# Fitting a nanobody to an ArsR family regulator

This site on an ArsR family transcriptional regulator from Agrobacterium mixes acidic, basic and nonpolar side chains across helices and loops. A binder has to cover the greasy parts while replacing the water it strips from the polar ones.

Target sequence: MVVVENNLKLQVEASARLLSIMSNSSRIHVLRLLTQREWDVNSLAQHVNLSQSALSQHLKKMRDAKLVEWRQQAQTRYYHCQSNAVLKILDAIADLPYVHHHGVSGADVSHRNTFPL

Starting nanobody: QVQLVESGGGLVQAGGSLRLSCAVSGRTFDIDALGWFRQAPGKEREFVAGIGVILGRTYVADSAKGRFTISRDNAKNSVYLQMDSLKPEDTALYYCAARDIFLGGRRTEPEAYDYWGQGTQVTVSS

Structure prediction before any mutation:
Amino acid sequence: MVVVENNLKLQVEASARLLSIMSNSSRIHVLRLLTQREWDVNSLAQHVNLSQSALSQHLKKMRDAKLVEWRQQAQTRYYHCQSNAVLKILDAIADLPYVHHHGVSGADVSHRNTFPL
Amino acid sequence: QVQLVESGGGLVQAGGSLRLSCAVSGRTFDIDALGWFRQAPGKEREFVAGIGVILGRTYVADSAKGRFTISRDNAKNSVYLQMDSLKPEDTALYYCAARDIFLGGRRTEPEAYDYWGQGTQVTVSS
């Protein structure tokens, strides 16, 4: 019984930490990209429309939590994410019901729902 | 900005097969779902099949289960709809659609998709 209870507590704490690190729109966007392929820091910052310093802070937080890794080739660092837990969470939240009309994120939603005319 | 171009439509007899293709270009790394929708004359646009980019899960409408298969070729930035055992009721304008990497909306709902092709006609004769 004690072993089972300790494993459950560790799983709950690990899950809460993972969700805490992911609970940021920039970090979710970055993780979606890093789970699909590796990215150099400059290209990633341009793609997600962040300064390099803002992206570096996000990457440090995720790296410290072991969600992302990097390798260096010459003078360039490339980041990636191979976490199955991150992949499963990203997939699950991608299909959640849309609650956009009550202020979901600051993005302008009008440009996303255009049918071809 | 993402562009979608459908091809492969045409006239086919009932019981036949067609393979639709959708070439996806532009900022394709921002896409988290791809889908096929169709619109028959006098009807609303309806979901046919979709594929999630994150885990590659596929979704097929009940009316097409067992007959249609969606697949993706990442190397060619293309998505395909294999349509077998076609029925006259499948006659419609078929659209390829892509969803931006923003959270929200069901993958089966057309309102969740941000980018649309111009469509390719599929006509199934009896």
């Amino acid at each position: 019984m004690v072993v089972v209870e300790n494993n459950l507590k560790l799983q709950v704490e690990a899950s809460a930490r993972l969700l805490s690190i992911m609970s940021n729109s920039s970090r979710i966007h970055v993780l979606r990209l890093l789970t699909q392929r590796e990215w150099d820091v400059n290209s990633l910052a341009q793609h997600v429309n962040l300064s390099q310093s803002a992206l570096s802070q996000h990457l440090k937080k995720m790296r410290d939590a072991k969600l992302v890794e990097w390798r260096q080739q010459a003078q360039t660092r490339y980041y990636h994410c191979q976490s199955n837990a991150v992949l499963k969470i990203l997939d699950a939240i991608a299909d959640l019901p849309y609650v956009h009309h009550h202020g979901v994120s600051g993005a302008d939603v009008s440009h996303r729902n255009t049918f071809p005319l | 900005q993402v562009q979608l171009v459908e091809s492969g439509g045409g006239l086919v007899q009932a019981g036949g097969s067609l393979r639709l293709s959708c070439a996806v270009s532009g900022r394709t790394f921002d896409i988290d779902a791809l889908g096929w929708f169709r619109q028959a004359p006098g009807k609303e646009r309806e979901f046919v099949a979709g594929i999630g980019v994150i885990l590659g899960r596929t979704y097929v409408a009940d009316s097409a289960k067992g007959r249609f298969t969606i697949s993706r070729d990442n190397a060619k930035n293309s998505v395909y709809l294999q349509m077998d055992s076609l029925k006259p009721e499948d006659t419609a304008l078929y659209y390829c659609a892509a969803r931006d990497i923003f959270l929200g909306g069901r993958r089966t709902e057309p309102e969740a998709y941000d980018y649309w092709g111009q469509g390719t006609q599929v006509t199934v004769s009896s």

All structures and binding effects here are computed, not measured. Residues are numbered sequentially along each chain, without an antibody scheme. Each design is compared with the parent, the best so far; the first parent has no reliably predicted binding mode.

## 1. Gly105 to Arg, Pro110 to Ala

Swapping Gly105 to Arg and Pro110 to Ala in the binder's CDR3 underperforms in silico. Both swaps change backbone freedom, but neither this design nor the parent docks convincingly, so contacts offer no explanation.

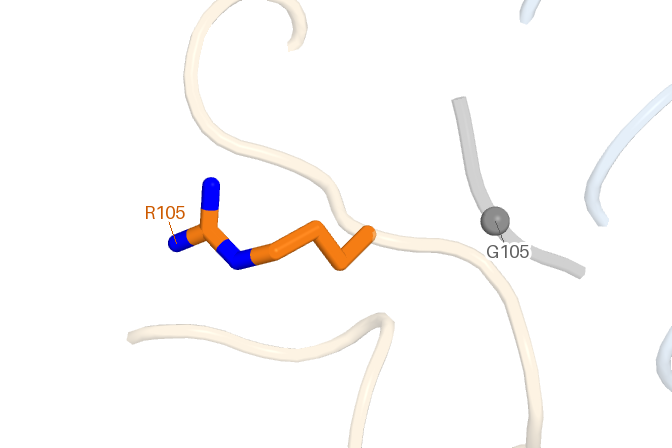
Gly105 to Arg, with the old binder overlaid on the new pose; old side chains are gray, new ones orange and target residues blue, though none is near enough here. Dashes in these pictures mark polar contacts in a single prediction; the text counts only contacts that most of the models share.

## 2. Phe29 to Val, Asp32 to Trp, Pro110 to Trp

Phe29 to Val and Asp32 to Trp in CDR1, with Pro110 to Trp in CDR3, are computed to be unfavorable. With two bulky indoles added and a carboxylate removed, the binding mode remains unresolved.

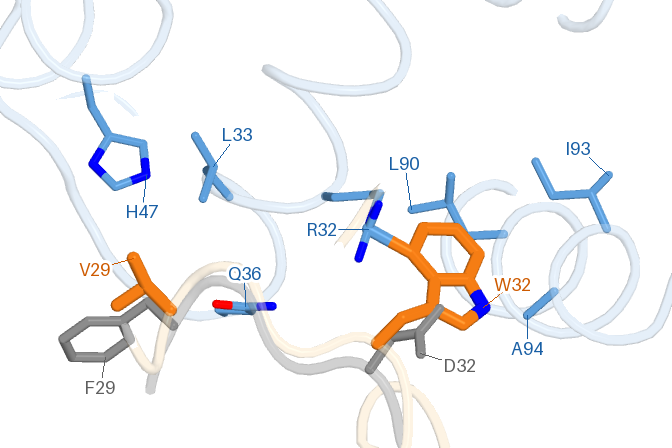
Phe29 to Val and Asp32 to Trp, with target Arg32, Leu33, Gln36 and His47.

## 3. Thr28 to Ile, Phe29 to Asp

Changing Thr28 to Ile and Phe29 to Asp in CDR1 is predicted to stabilize the complex greatly. A credible pose emerges, with binder Asp29 forming a salt bridge to target Arg37 and resting against target Trp39. Binder Ile28 makes no lasting contact, so the aspartate is the likelier contributor, though neither swap is tested alone. Both carry forward.

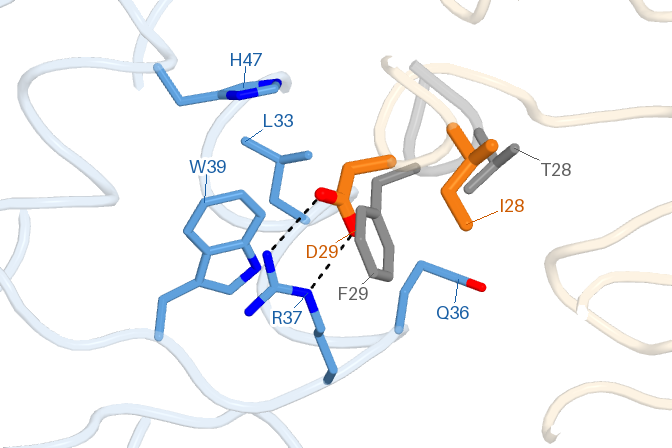
Phe29 to Asp and Thr28 to Ile, with target Gln36, Arg37, Trp39 and His47.

## 4. Leu55 to Trp, Leu103 to Glu

Leu55 to Trp in CDR2 plus Leu103 to Glu in CDR3 badly underperforms in silico. The parent's Leu55 lies against target Asp91, and its Leu103 grazes target Tyr98; now the pose becomes uncertain. The indole may crowd the target helix, but the two effects cannot be separated.

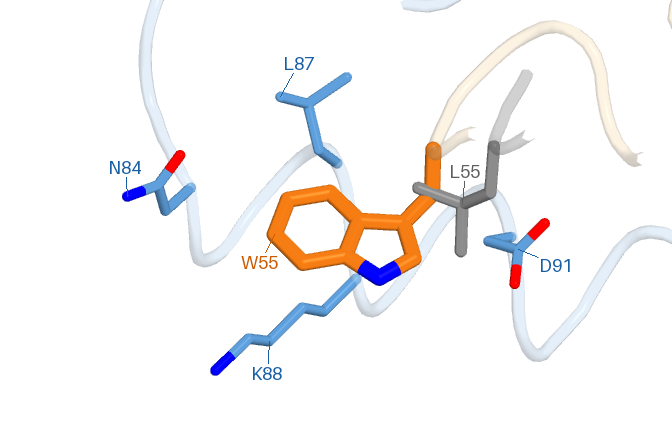
Leu55 to Trp, with target Leu87, Lys88 and Asp91.

## 5. Gly105 to Ile, Pro110 to Gly, Asp114 to Ile

The CDR3 swaps Gly105 to Ile, Pro110 to Gly and Asp114 to Ile are predicted to destabilize the complex severely. The parent's Gly105 shares a backbone hydrogen bond with target Leu96, while its Pro110 has no steady partner and its Asp114 only brushes target His102. A branched side chain could obstruct that close backbone approach, perhaps explaining why no dependable pose remains.

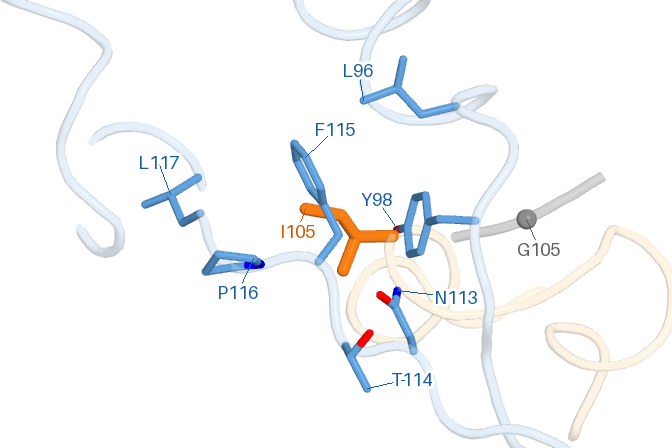
Gly105 to Ile, overlaid on the parent's pose, with target Leu96, Tyr98 and Phe115.

## 6. Arg106 to Leu, Tyr113 to Ala

Arg106 to Leu with Tyr113 to Ala is computed to be strongly unfavorable. Neither CDR3 residue consistently touches the target in the parent, so contacts do not explain why docking becomes unreliable. They may support the loop's own shape.

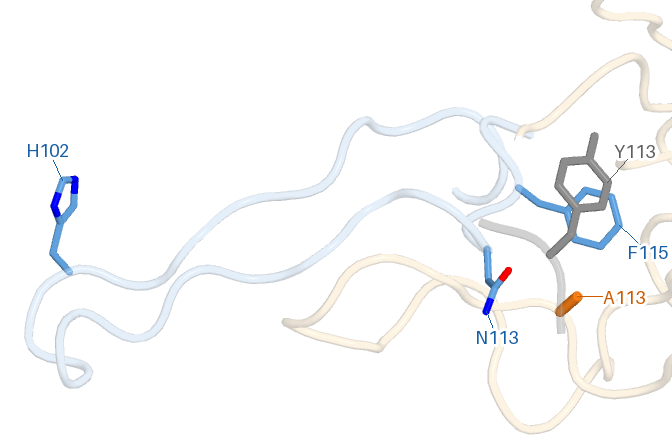
Binder Tyr113 to Ala, with target His102, Asn113 and Phe115.

## 7. Asp30 to Ser, Ile54 to Ala, Leu103 to Val

With Asp30 to Ser, Ile54 to Ala and Leu103 to Val, one swap per CDR, the design underperforms heavily in silico. The parent's Asp30 hydrogen bonds to target His29 and His47, its Ile54 nestles against target Leu87, Leu90 and Asp91, and its Leu103 is peripheral. No clear pose survives, plausibly because shorter side chains give up polar and nonpolar anchors together.

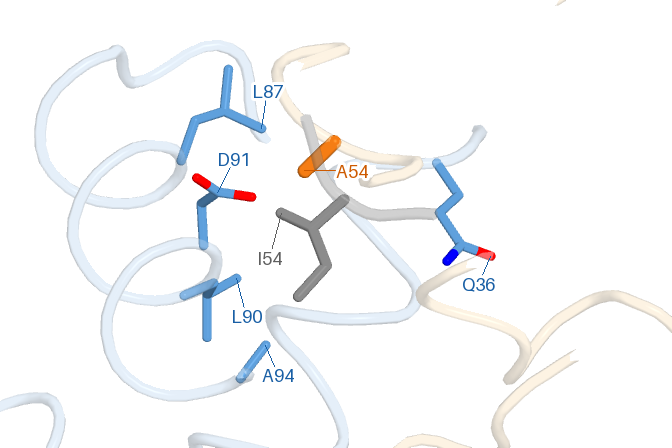
Ile54 to Ala, with target Leu87, Leu90 and Asp91.

## 8. Ala112 to Ser

Ala112 to Ser in CDR3 is computed to be about neutral. Neither side chain steadily engages the target, so the hydroxyl apparently has little to offer. The parent stays.

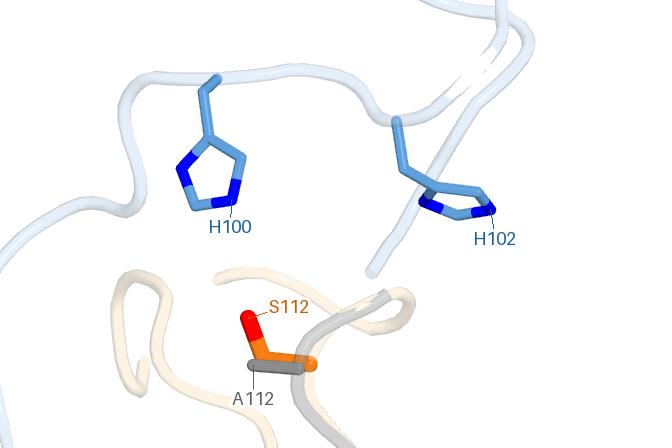
Ala112 to Ser, with target His100 and His102.

## 9. Arg57 to Lys

Arg57 to Lys in CDR2 outperforms the parent in silico and is kept. Either base forms a salt bridge with target Asp91, but binder Leu55 now also reaches target Leu87. The smaller charged group may let the loop settle closer to the helix.

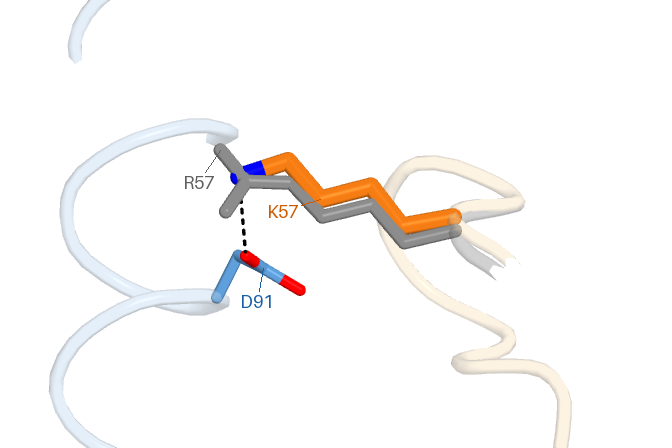
Arg57 to Lys, with target Asp91.

## 10. Pro110 to Glu, Ala112 to Ser, Asp114 to Asn

Together, Pro110 to Glu, Ala112 to Ser and Asp114 to Asn in CDR3 are predicted to stabilize the complex, giving a new parent. The contacts do not show why. None of the new residues holds onto the target, binder position 112 loses a faint touch on target Tyr98, and binder Arg107 loses its hydrogen bond to the target's Asp91 backbone.

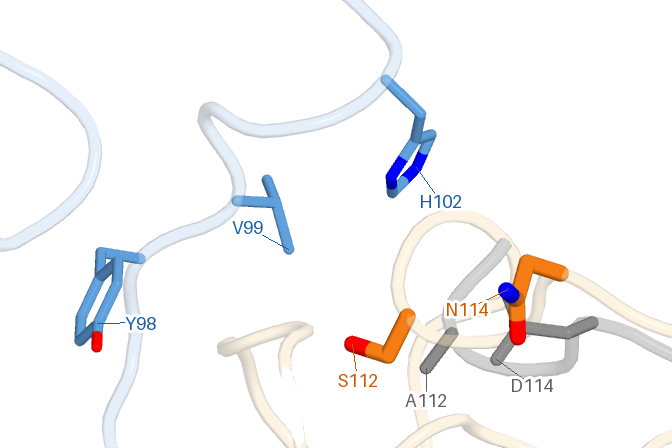
Ala112 to Ser and Asp114 to Asn, with target Tyr98, Val99 and His102.

## 11. Arg27 to Ile, Tyr59 to Ser

Arg27 to Ile in CDR1 and Tyr59 to Ser in CDR2 leave predicted stability about unchanged and are not kept. The arginine leans on target His47 and hydrogen bonds to its backbone, whereas isoleucine only skims it; serine loses the tyrosine's light contact with target Asp95. New salt bridges from binder Arg99 and Arg107 to that aspartate may compensate, although Arg107 gives up its packing and backbone hydrogen bond there.

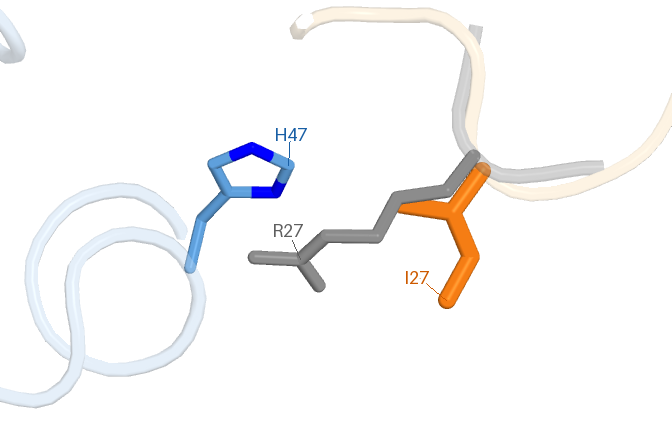
Arg27 to Ile, with target His47.

## 12. Asp29 to Phe, Ile54 to Leu

Reverting binder Asp29 to Phe while swapping Ile54 to Leu is computed to be unfavorable. Phenylalanine covers target Gln36, Arg37 and Trp39, and its backbone hydrogen bonds to that glutamine, but the salt bridge disappears. Leucine retains target Leu87 and Leu90 while losing Arg32 and Asp91, and binder Lys57 also loses its bridge. The added aromatic packing seems not to repay these losses.

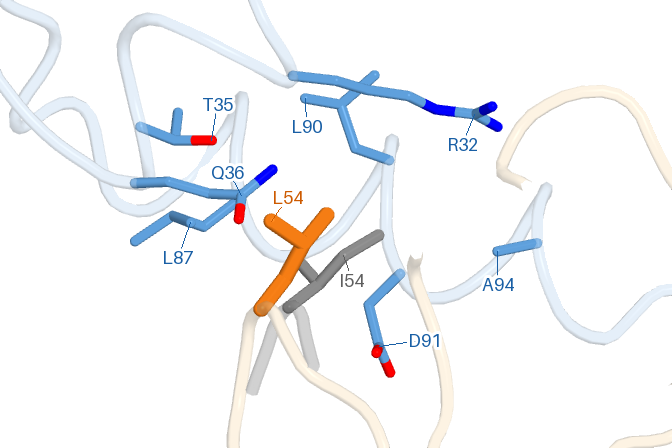
Ile54 to Leu, with target Arg32, Leu87, Leu90 and Asp91.

## 13. Arg99 to Tyr, Ser112 to Asp

The CDR3 pair Arg99 to Tyr and Ser112 to Asp underperforms in silico. Tyrosine preserves the hydrogen bond to the target's Ala94 backbone, and aspartate newly meets target Tyr98. The pose shifts, with binder Asp32 touching target Ala94 and binder Arg107 bonding to the target's Asp91 backbone and Asp95 carboxylate. These gains leave the decline unexplained.

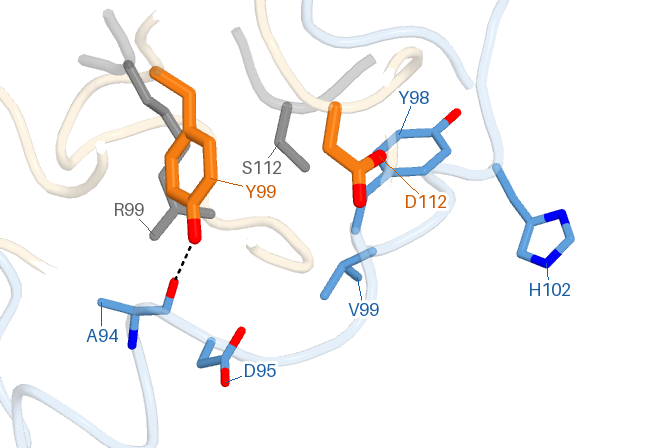
Arg99 to Tyr and Ser112 to Asp, with target Ala94, Asp95 and Tyr98.

## 14. Arg99 to Lys, Leu103 to Glu

Arg99 to Lys and Leu103 to Glu in CDR3 are computed to be favorable, and both carry forward. Lysine maintains the bond to the target's Ala94 backbone, position 103 trades a glancing contact with target His101 for one with Asn113, and binder Lys57 loses its bridge to target Asp91. No contact clearly explains the gain. Since glutamate is tolerated here, tryptophan becomes the stronger suspect in design 4.

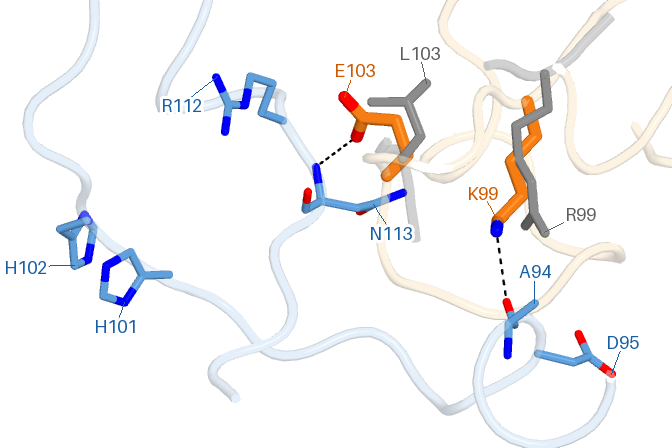
Arg99 to Lys and Leu103 to Glu, with target Ala94, His101 and Asn113.

## 15. Phe102 to Tyr, Arg106 to His

Swapping Phe102 to Tyr and Arg106 to His in CDR3 is predicted to destabilize the complex sharply. The parent's phenylalanine sits against target His29 and its arginine against target Pro97; both replacements make only marginal contact. The hydroxyl may fit poorly, and histidine may lack the necessary reach.

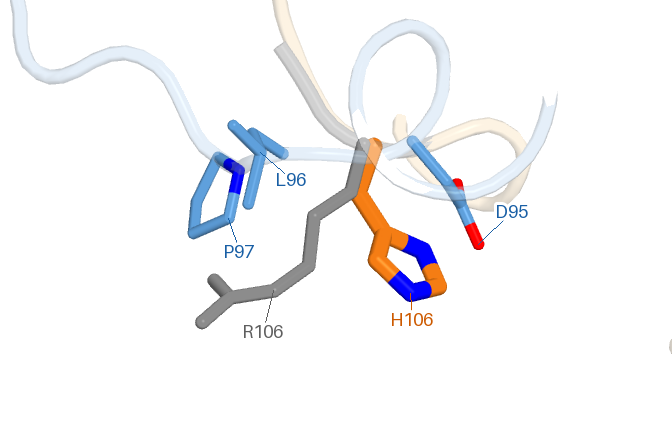
Arg106 to His, with target Asp95, Leu96 and Pro97.

## 16. Tyr59 to Lys, Gly104 to Phe

Tyr59 to Lys in CDR2 with Gly104 to Phe in CDR3 underperforms by a wide margin in silico. This parent's Tyr59 hydrogen bonds to target Asp95, and its Gly104 brushes target Asn113, Thr114 and Phe115. The pose becomes doubtful, perhaps because the ring finds no room against that loop or lysine cannot replace the phenol.

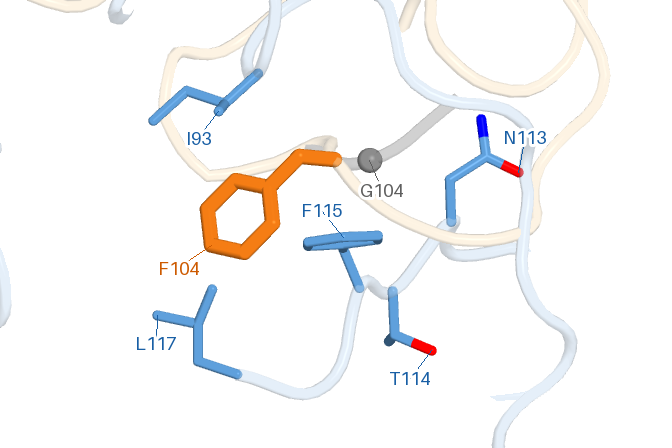
Gly104 to Phe, overlaid on the parent's pose, with target Asn113, Thr114 and Phe115.

## 17. Tyr59 to His, Glu109 to His

Tyr59 to His in CDR2 and Glu109 to His in CDR3 are computed to be unfavorable. Binder position 109 has no steady target partner either way, while His59 loses the tyrosine's hydrogen bond to target Asp95. That loss may outweigh the restored bridge between binder Lys57 and target Asp91.

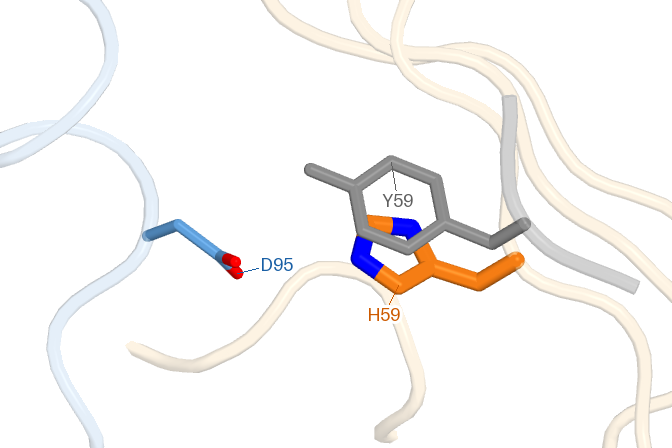
Tyr59 to His, with target Asp95.

## What this target wants

Design 14 is the overall best, far outperforming the start in silico with a confidently modelled interface. It carries Thr28 to Ile, Phe29 to Asp, Arg57 to Lys, Arg99 to Lys, Leu103 to Glu, Pro110 to Glu, Ala112 to Ser and Asp114 to Asn.

Final nanobody: QVQLVESGGGLVQAGGSLRLSCAVSGRIDDIDALGWFRQAPGKEREFVAGIGVILGKTYVADSAKGRFTISRDNAKNSVYLQMDSLKPEDTALYYCAAKDIFEGGRRTEEESYNYWGQGTQVTVSS

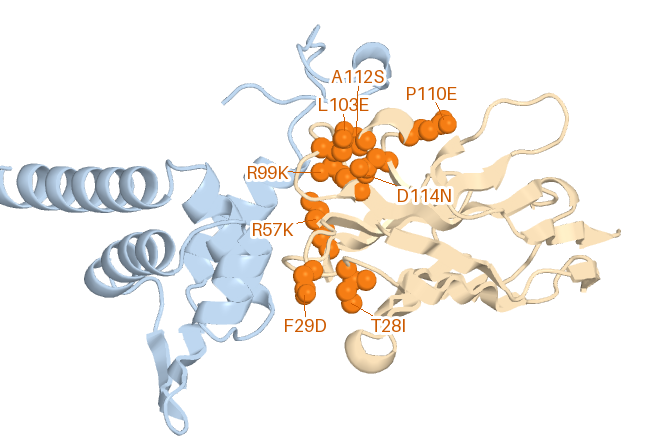
The final complex, target pale blue and binder pale orange, with side chains that differ from the start as orange spheres.

The predictions favor acidic side chains in CDR1: Asp29 facing target Arg37, Asp30 facing target His29 and His47, and Asp32 facing target Arg32. In CDR2 they favor aliphatic Ile54 and Leu55 against the target helix around Leu87, with Tyr59 reaching target Asp95.

In CDR3, the favored arrangement puts nonpolar Ile101 and Phe102 on target His29, and Gly105 against the target's Leu96 backbone. Long basic side chains complete it: Lys99 at target Ala94, Arg106 at target Pro97, and Arg107 at target Asp91 and Asp95.

The predictions discourage bulk at binder positions 55, 104 and 105, trimming Asp30 or Ile54, and replacing Phe102 or Arg106. These warnings come from combined swaps, so each remains an inference.